# Stepwise mutation of a nanobody against *Flavobacterium* molybdenum cofactor cytidylyltransferase

The target was molybdenum cofactor cytidylyltransferase from *Flavobacterium*, possibly one domain of it.

Target sequence: MACVIHQCGILILAAGSSSRMGRPKQLLEFESGTLLTHVIKTANNSKLYPVVVVLGANEELIKNSLQEQQLIIVTNENWQEGMASSIVKGITFIKEKYPDTDGIIIAVGDQPHINTTQLHQLVEAQNTSRLPIVACSYAGIIGTPALFHQSVFPELMSLKGDIGAKKIIEKRIQDVVTINFDKGIIDIDTEKEYQDLLRNQKK

Starting nanobody, numbered sequentially: QLQLVESGGGLVQAGGSMRLSCAASGTFDIRLMGWHRQAPGKQRELVAKIKGGSTYYDDSVKGRFTISRDNTKNTVYLQMNSLKVEDTAVYYCAAIVKEGVLTLYWGQGTQVTVSS

Structure prediction before any mutation:
């Protein structure tokens, strides 16, 4: 019942094709880099380890944009099968190469307002509650970024299709503690959303 | 919504003692209360927590700090004895509340400064 995490990694899911955007959203200019590099930099600044990025669609183009970053990239050649394949690929890699990792935060590359404070609050809430899942709450929605104790990895690895980690959170709601992250509702899927993001930053 | 109000912080000499209090307002199903601290330039860390009658302490404070809860007042206390300069931090009250799902709430924090 009491779940203890000694080493928490971060898995950043960035394998999607960005079909609604018409261009790779990972490469959208944001701050002093790209949308994806901003999320990676935030994850690296948290000092959580390992930080693993799962790429798929447009992998070579996106890799070229990341040349100056110190990071671990995993390629999901099966990205067309949906979000679940990227989660499975990322967890498989971590279990094999970083076996001391007994918890992971799953984050998506399209939430521009993820910050180091939120990542640390996930870890602190897990340590306080000793529950296997910590999720963010925004606008009445419970979702990512979310922290999973290694006891949940088999369920995450059983996901199929275009189903993400949110399904596990919902299914196991009695094992979840939430933290508030109001800006987590903002994710970038369309050009309009991207332009809205840029307008709001000038404030 | 749940309000957590800390009190009792301030300046104290090394070797001294201080007691922090945190009162939870309203009628809520509070499952756990605890204290965290954040020293300058450091990450917030769990100091102590109490769930029912069970207590937990970080190794750095065991034997020096005592957490207790007055259920009739929905108040949690942190008695801090034998204070050290490295105990200097902003101390935050935390509560986990059942409101359908479990949610963690924070207080505003209170400064504790231990001078040599």
């Amino acid at each position: 019942m009491a779940c203890v995490i000694h080493q928490c990694g971060i898995l950043i899911l960035a394998a999607g094709s960005s079909s609604r955007m018409g261009r790779p959203k990972q490469l959208l200019e944001f701050e002093s880099g790209t949308l994806l590099t901003h999320v990676i930099k935030t994850a690296n600044n948290s000092k959580l380890y390992p930080v693993v990025v799962v790429l798929g669609a447009n992998e070579e183009l996106i890799k070229n944009s990341l040349q100056e970053q110190q990071l671990i990239i995993v390629t999901n050649e099966n990205w067309q099968e949906g979000m679940a394949s990227s989660i499975v690929k990322g967890i498989t890699f971590i279990k094999e190469k970083y076996p001391d990792t007994d918890g992971i935060i799953i984050a998506v590359g399209d939430q521009p307002h993820i910050n180091t404070t939120q990542l640390h609050q996930l870890v602190e809430a897990q340590n306080t509650s000793r529950l296997p899942i910590v999720a963010c709450s925004y606008a009445g929605i419970i979702g990512t970024p979310a922290l999973f104790h290694q006891s949940v990895f088999p369920e995450l690895m059983s996901l199929k299709g275009d189903i993400g980690a949110k399904k596990i959170i919902e299914k196991r709601i009695q094992d979840v503690v939430t933290i508030n992250f109001d800006k987590g509702i903002i994710d970038i899927d369309t050009e309009k959303e991207y332009q809205d993001l840029l307008r709001n930053q000038k404030k | 919504q749940l309000q957590l109000v800390e009190s009792g912080g301030g300046l104290v000499q090394a070797g001294g003692s201080m007691r922090l209090s945190c009162a939870a307002s309203g009628t809520f199903d509070i499952r756990l209360m605890g204290w965290h601290r954040q020293a300058p330039g450091k990450q917030r860390e769990l100091v102590a927590k109490i769930k029912g009658g069970s207590t937990y302490y970080d190794d750095s404070v065991k034997g020096r700090f005592t957490i207790s809860r007055d259920n009739t007042k929905n108040t949690v206390y942190l008695q801090m004895n034998s204070l050290k300069v490295e105990d200097t931090a902003v101390y935050y009250c935390a509560a986990i509340v059942k409101e359908g799902v479990l949610t963690l709430y924070w207080g505003q924090g209170t400064q504790v400064t231990v001078s040599s």

None of these binders was made or assayed, and all structures and outcomes were predictions.

## CDR3 and the target's helix and strand

Step 1 introduced K98Y/L104S into CDR3, and the variant ranked far lower than the starting design, which remained the reference. Binder L104 had rested against target helix residues A125 and T128 and shared a backbone hydrogen bond with target strand residue T178, whereas binder K98 had only grazed target Q174. No reliable pose was found afterwards. Losing the leucine seemed the likelier cause, although the mutations were not separated.

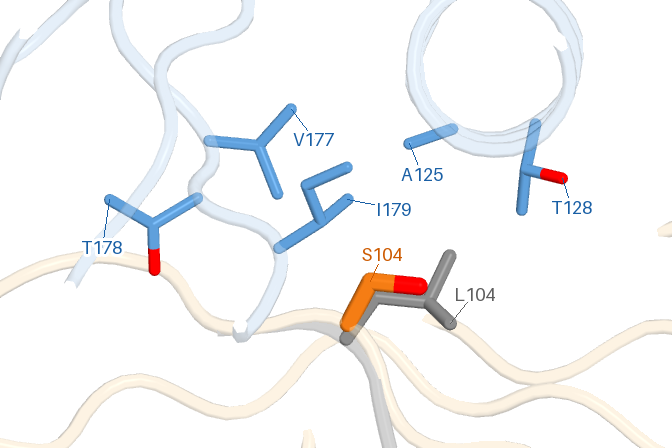
L104S near target A125, T128 and T178, with the old side chain in gray, the new one in orange and target residues in blue. Throughout, dashed lines are the polar contacts of just the one model drawn; the text goes by what most predictions agree on, which may be fewer bonds.

In step 2, K98L scored above the starting design and became the reference. The leucine made no lasting contact with the target. Elsewhere, binder V101 gained packing against target T178, and binder R44 lost its packing against target E124. An indirect effect on the loop was possible, but the contacts did not clearly explain the gain.

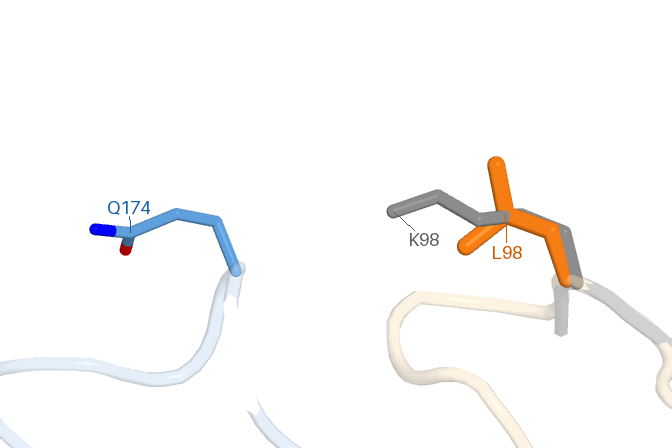
K98L beside target Q174.

I96Y, in step 3, was predicted to bind far worse. The CDR3 isoleucine had bridged target T128 and S129 on the helix and V177 on the strand, and the tyrosine variant could not be placed with confidence. The larger ring was apparently hard to accommodate in this version of the binder.

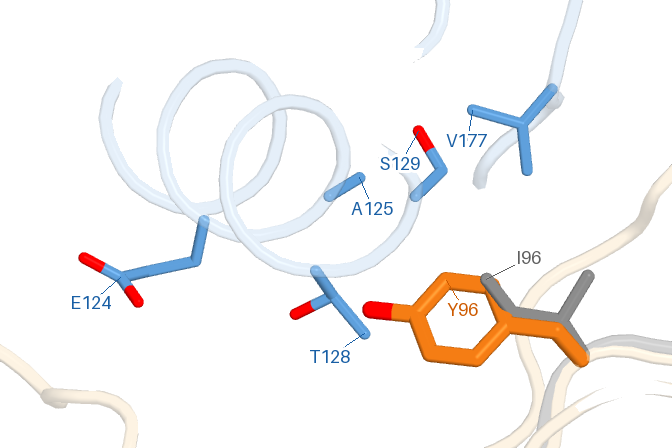
I96Y in an overlay with target T128, S129 and V177.

Step 4 tried V101R, which was inferior by the score. The CDR3 valine had lain against target I173 and T178, while the arginine reached target I142 and hydrogen-bonded to target S137. Binder H36 and W106 also gained packing against the target helix. These additions evidently did not repay the loss of a compact nonpolar contact.

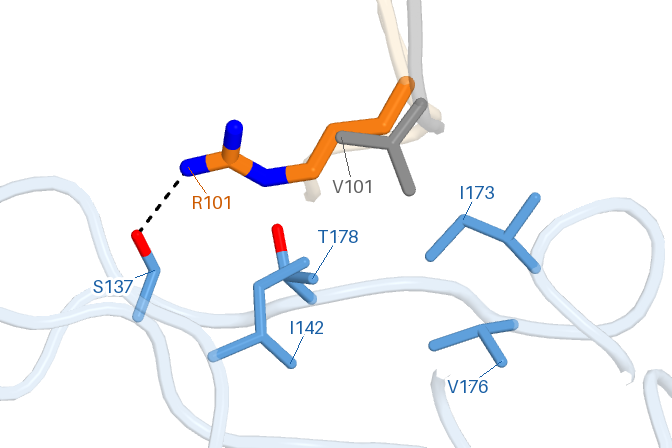
V101R among target S137, I142, I173 and T178.

Step 5 combined CDR1 and CDR3 mutations in F28S/I96Y, and the pair scored far below the reference. Binder F28 had made no persistent target contact, whereas I96 had spanned the target's helix and strand. No dependable pose emerged. Since I96Y alone had done the same in this reference, little could be concluded about F28S.

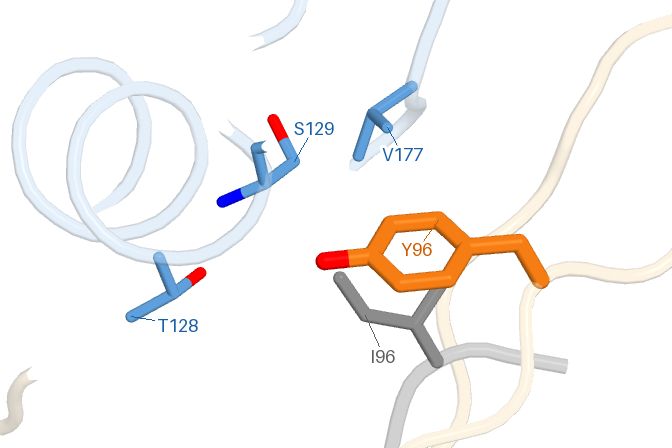
I96Y with target T128, S129 and V177.

With L104Q, step 6 ranked far lower. A polar amide replaced the leucine that had covered target A125 and T128, and the binder's placement became uncertain. This single mutation showed that the side chain mattered, probably because the methyl groups of those target residues favored a nonpolar partner.

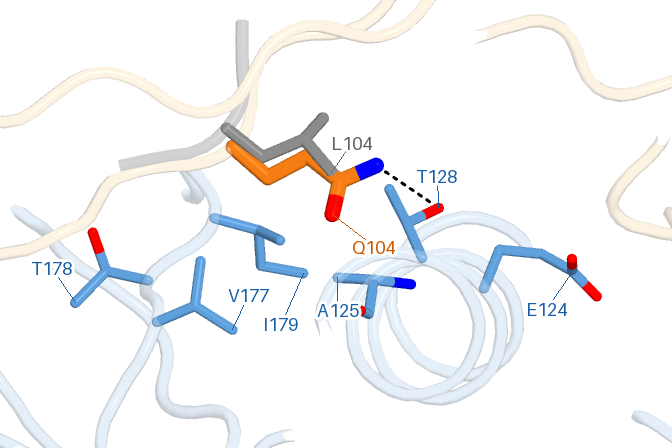
L104Q near target A125, T128 and T178.

In step 7, L104W was predicted to bind worse, though the penalty was smaller than for glutamine. Tryptophan kept the contacts with target A125 and T128 and the backbone bond to T178, and also reached target I179. Binder H36 gained a hydrogen bond to target E124, while binder K49 lost one to the backbone of target N127. Hydrophobic bulk seemed to preserve the pose, but the indole may have fitted less well than leucine.

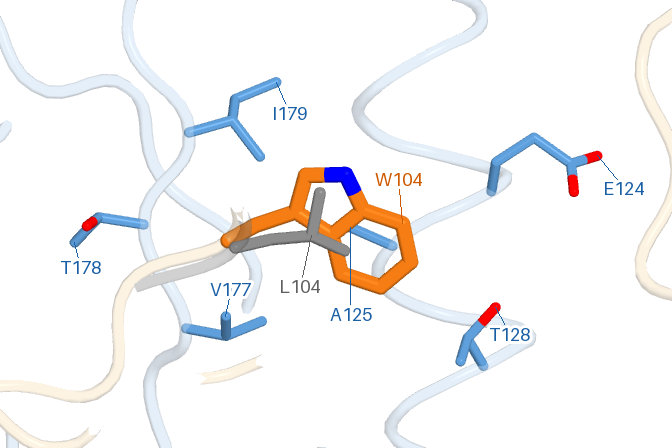
L104W among target A125, T128, T178 and I179.

## CDR1, CDR2 and the neighboring CDR3 contacts

Step 8 placed K51E in CDR2; it ranked higher and joined K98L in the reference. Neither side chain touched the target consistently. Binder W106 gained packing against target E124, and binder K49 lost its hydrogen bond to the backbone of target N127. Reduced positive charge on a loop near target R130 might have helped, but no direct contact accounted for the result.

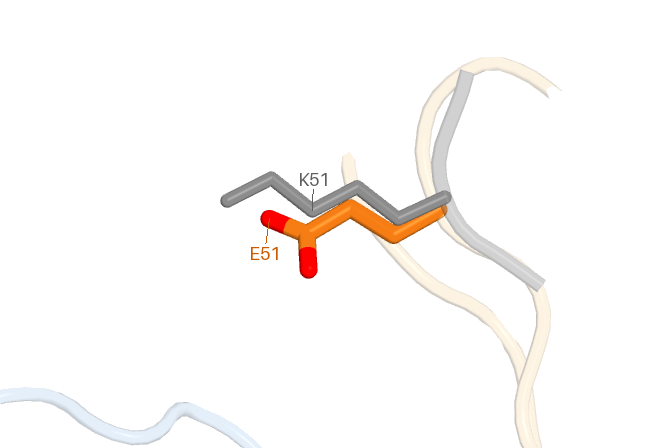
K51E, with no target residue close enough to be drawn.

K49H/L104G, in step 9, proved far inferior by the score. In CDR2, K49 had hydrogen-bonded to the backbone of target T128 while lying close to the like charge of target R130. Glycine at binder position 104 removed the side chain that had met the target helix, and no credible pose remained. That loss could have masked any benefit from easing the charge repulsion.

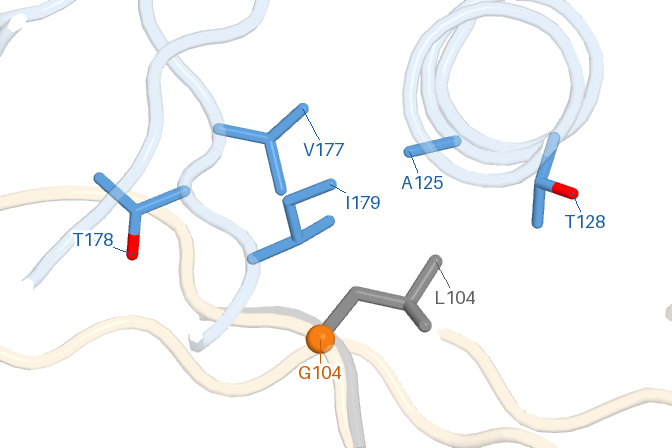
L104G in an overlay with target A125, T128 and T178.

Step 10 tested L32Y/L104Q, which scored far below the reference. Binder L32, in CDR1, had shared the surface of target T128 with binder L104. With both leucines replaced, the complex could not be modelled reliably. L104Q had already been costly alone, so the result suggested only that the tyrosine did not compensate.

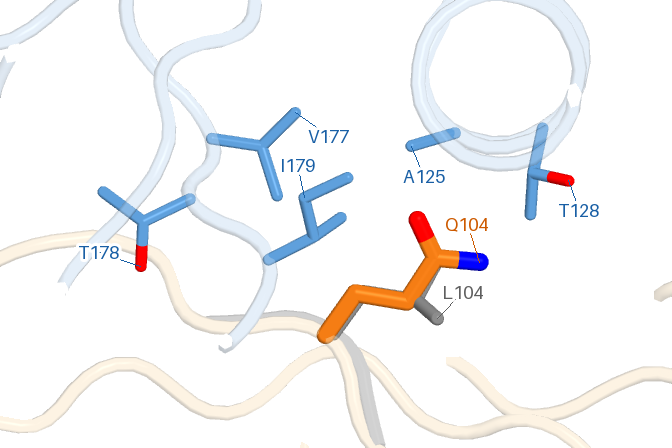
L104Q in an overlay with target A125, T128 and T178.

In step 11, V101I/L102K ranked about level with the reference and was not retained. Isoleucine kept the valine's contacts with target I173 and T178 and added I142 and V176. Lysine, like leucine, lay against target V177 and preserved the hydrogen bonds from its backbone to target T178. Unless opposing effects cancelled, binder position 101 tolerated a slightly larger aliphatic group, and position 102 needed mainly its backbone and a nonpolar stretch of side chain.

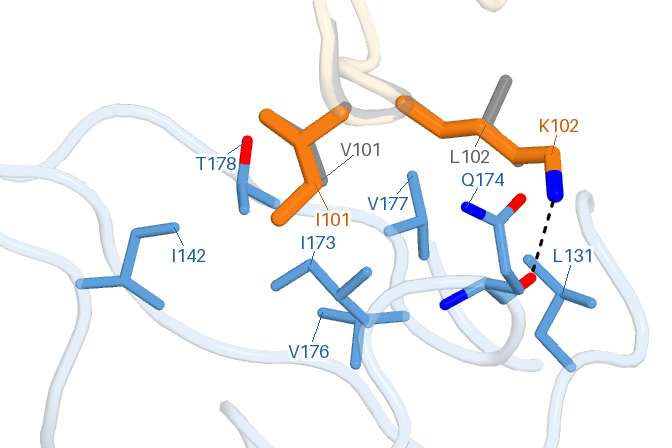
V101I/L102K with target I142, I173, V176, V177 and T178.

## The end of the target helix and the adjacent strand

Step 12 introduced Y56E/I96Y, which was superior by the score, and both mutations entered the reference. In CDR2, Y56 had only brushed target R130, whereas glutamate formed a salt bridge with it. Binder Y96 retained the isoleucine's contacts with target S129 and V177 and added T128.

The surrounding interface also adjusted. Binder L46 gained packing against target T128 and a hydrogen bond from its backbone to target E124, and binder V101 reached target V176. Binder L104 left target A125 and T128, and binder L102 lost a hydrogen bond to target T178 while keeping their backbone pairing. Given the earlier losses with I96Y, the tyrosine's value appeared to depend on binder E56, E51 or both.

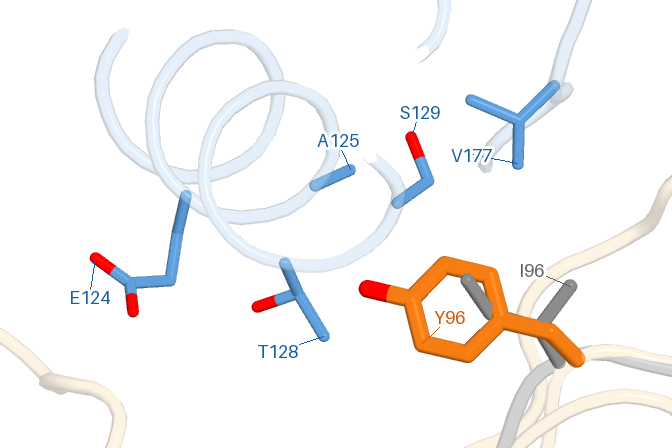
I96Y among target T128, S129 and V177.

E56W, in step 13, was predicted to bind far worse. The salt bridge to target R130 disappeared, and tryptophan found no stable contact in its place. Together with the marginal contact of the original tyrosine, this suggested that the arginine was better served by a carboxylate than by an aromatic ring.

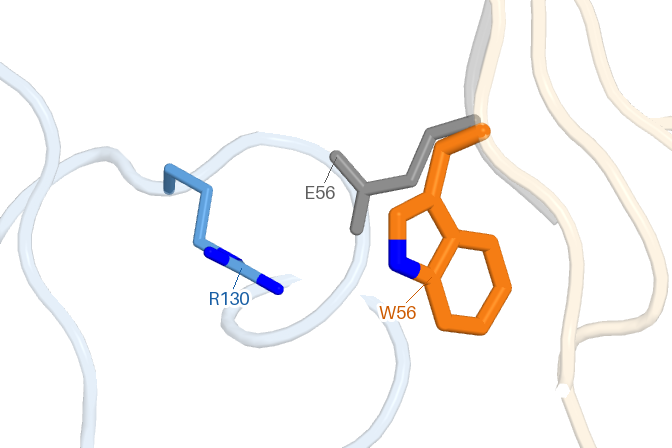
E56W beside target R130.

Step 14 paired two mutations as E56Q/V101Y and ranked far lower. Glutamine removed the charge that had complemented target R130, while tyrosine put a large ring where valine had fitted against target I173, V176 and T178. The variant had no well-defined pose, and either mutation could have been responsible.

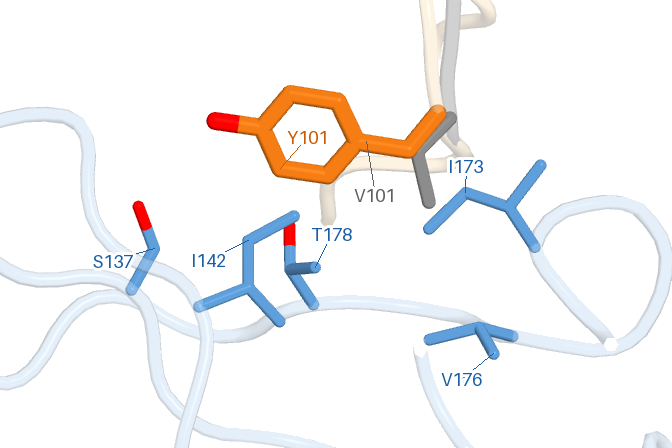
V101Y in an overlay with target I173, V176 and T178.

In step 15, L104V scored far below the reference. By then the leucine rested against target I179, still sharing a backbone hydrogen bond with target T178. Valine gave no trustworthy pose, so hydrophobicity alone seemed insufficient. Its shorter, beta-branched side chain probably could not fill the same space.

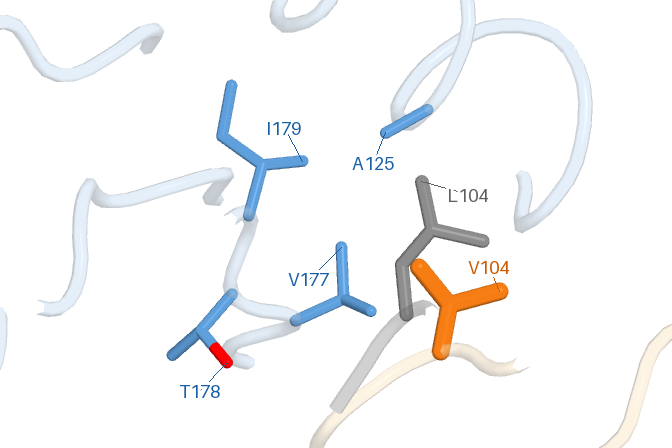
L104V near target A125, T178 and I179.

Step 16 made Y96K/L102M, and the result was far inferior by the score. Binder Y96 had covered target T128, S129 and V177, with binder L102 paired along the target strand. The variant adopted a different pose, in which both new residues touched target Y49 and the methionine shared a backbone hydrogen bond with target H6. A charge in place of the packed ring plausibly disfavored the original site, although L102M could also have contributed.

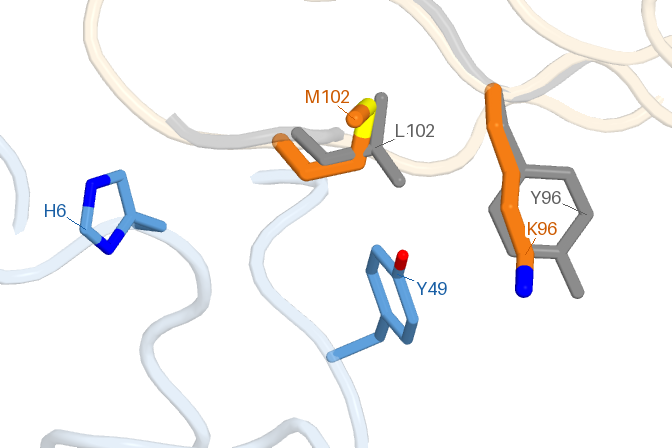
Y96K/L102M in an overlay with target H6 and Y49.

With Y96L, step 17 ranked lower. Leucine held target S129 and V177 but not T128. Binder L46 also lost its contact with target T128, and binder L104 shifted from target I179 to A125. In this background, the aromatic ring appeared to fill the space between helix and strand better.

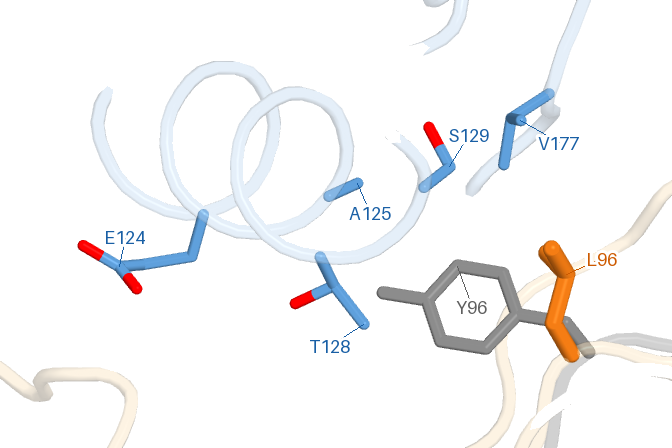
Y96L with target T128, S129 and V177.

## The interface as a whole

The best design was the reference set in step 12. It carried K51E/Y56E/I96Y/K98L, ranked far higher than the starting nanobody and had a confidently predicted interface.

Final sequence: QLQLVESGGGLVQAGGSMRLSCAASGTFDIRLMGWHRQAPGKQRELVAKIEGGSTEYDDSVKGRFTISRDNTKNTVYLQMNSLKVEDTAVYYCAAYVLEGVLTLYWGQGTQVTVSS

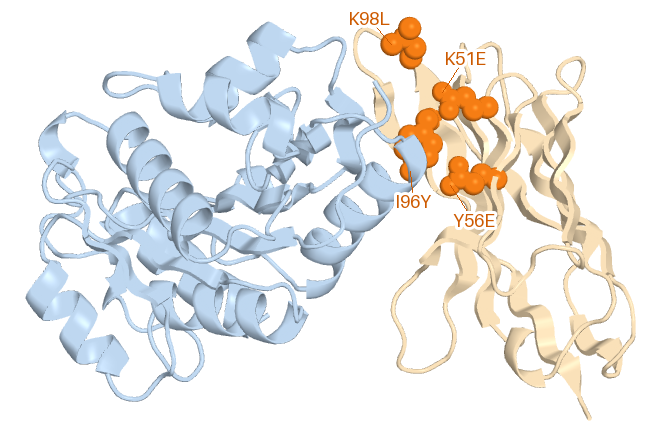
The final complex, with the target in pale blue, the binder in pale orange and side chains that differ from the start as orange spheres.

The predictions favored a binder whose CDR3 ran along the target strand, with the backbones of L102 and L104 paired to target T178 and binder T103 also hydrogen-bonded to it. Binder L32, H36, L46 and K49 gathered around target T128, and binder Q43 met target H120, although none of these was varied alone.

Among binder side chains, leucine was preferred at 104, where glutamine and valine were very costly and tryptophan less so. Position 101 suited a compact aliphatic residue rather than arginine, while 102 appeared to accept lysine, at least alongside I101. Glutamate at 56 was favored opposite target R130. Tyrosine at 96 was favored only in a binder that also carried E51 and E56, and there it outranked leucine. Replacing the lysines at binder positions 51 and 98 helped without creating a direct contact. The predictions argued most strongly against shortening or polarizing the side chain at 104, giving up the salt bridge at 56, and introducing tyrosine at 96 without the acidic CDR2.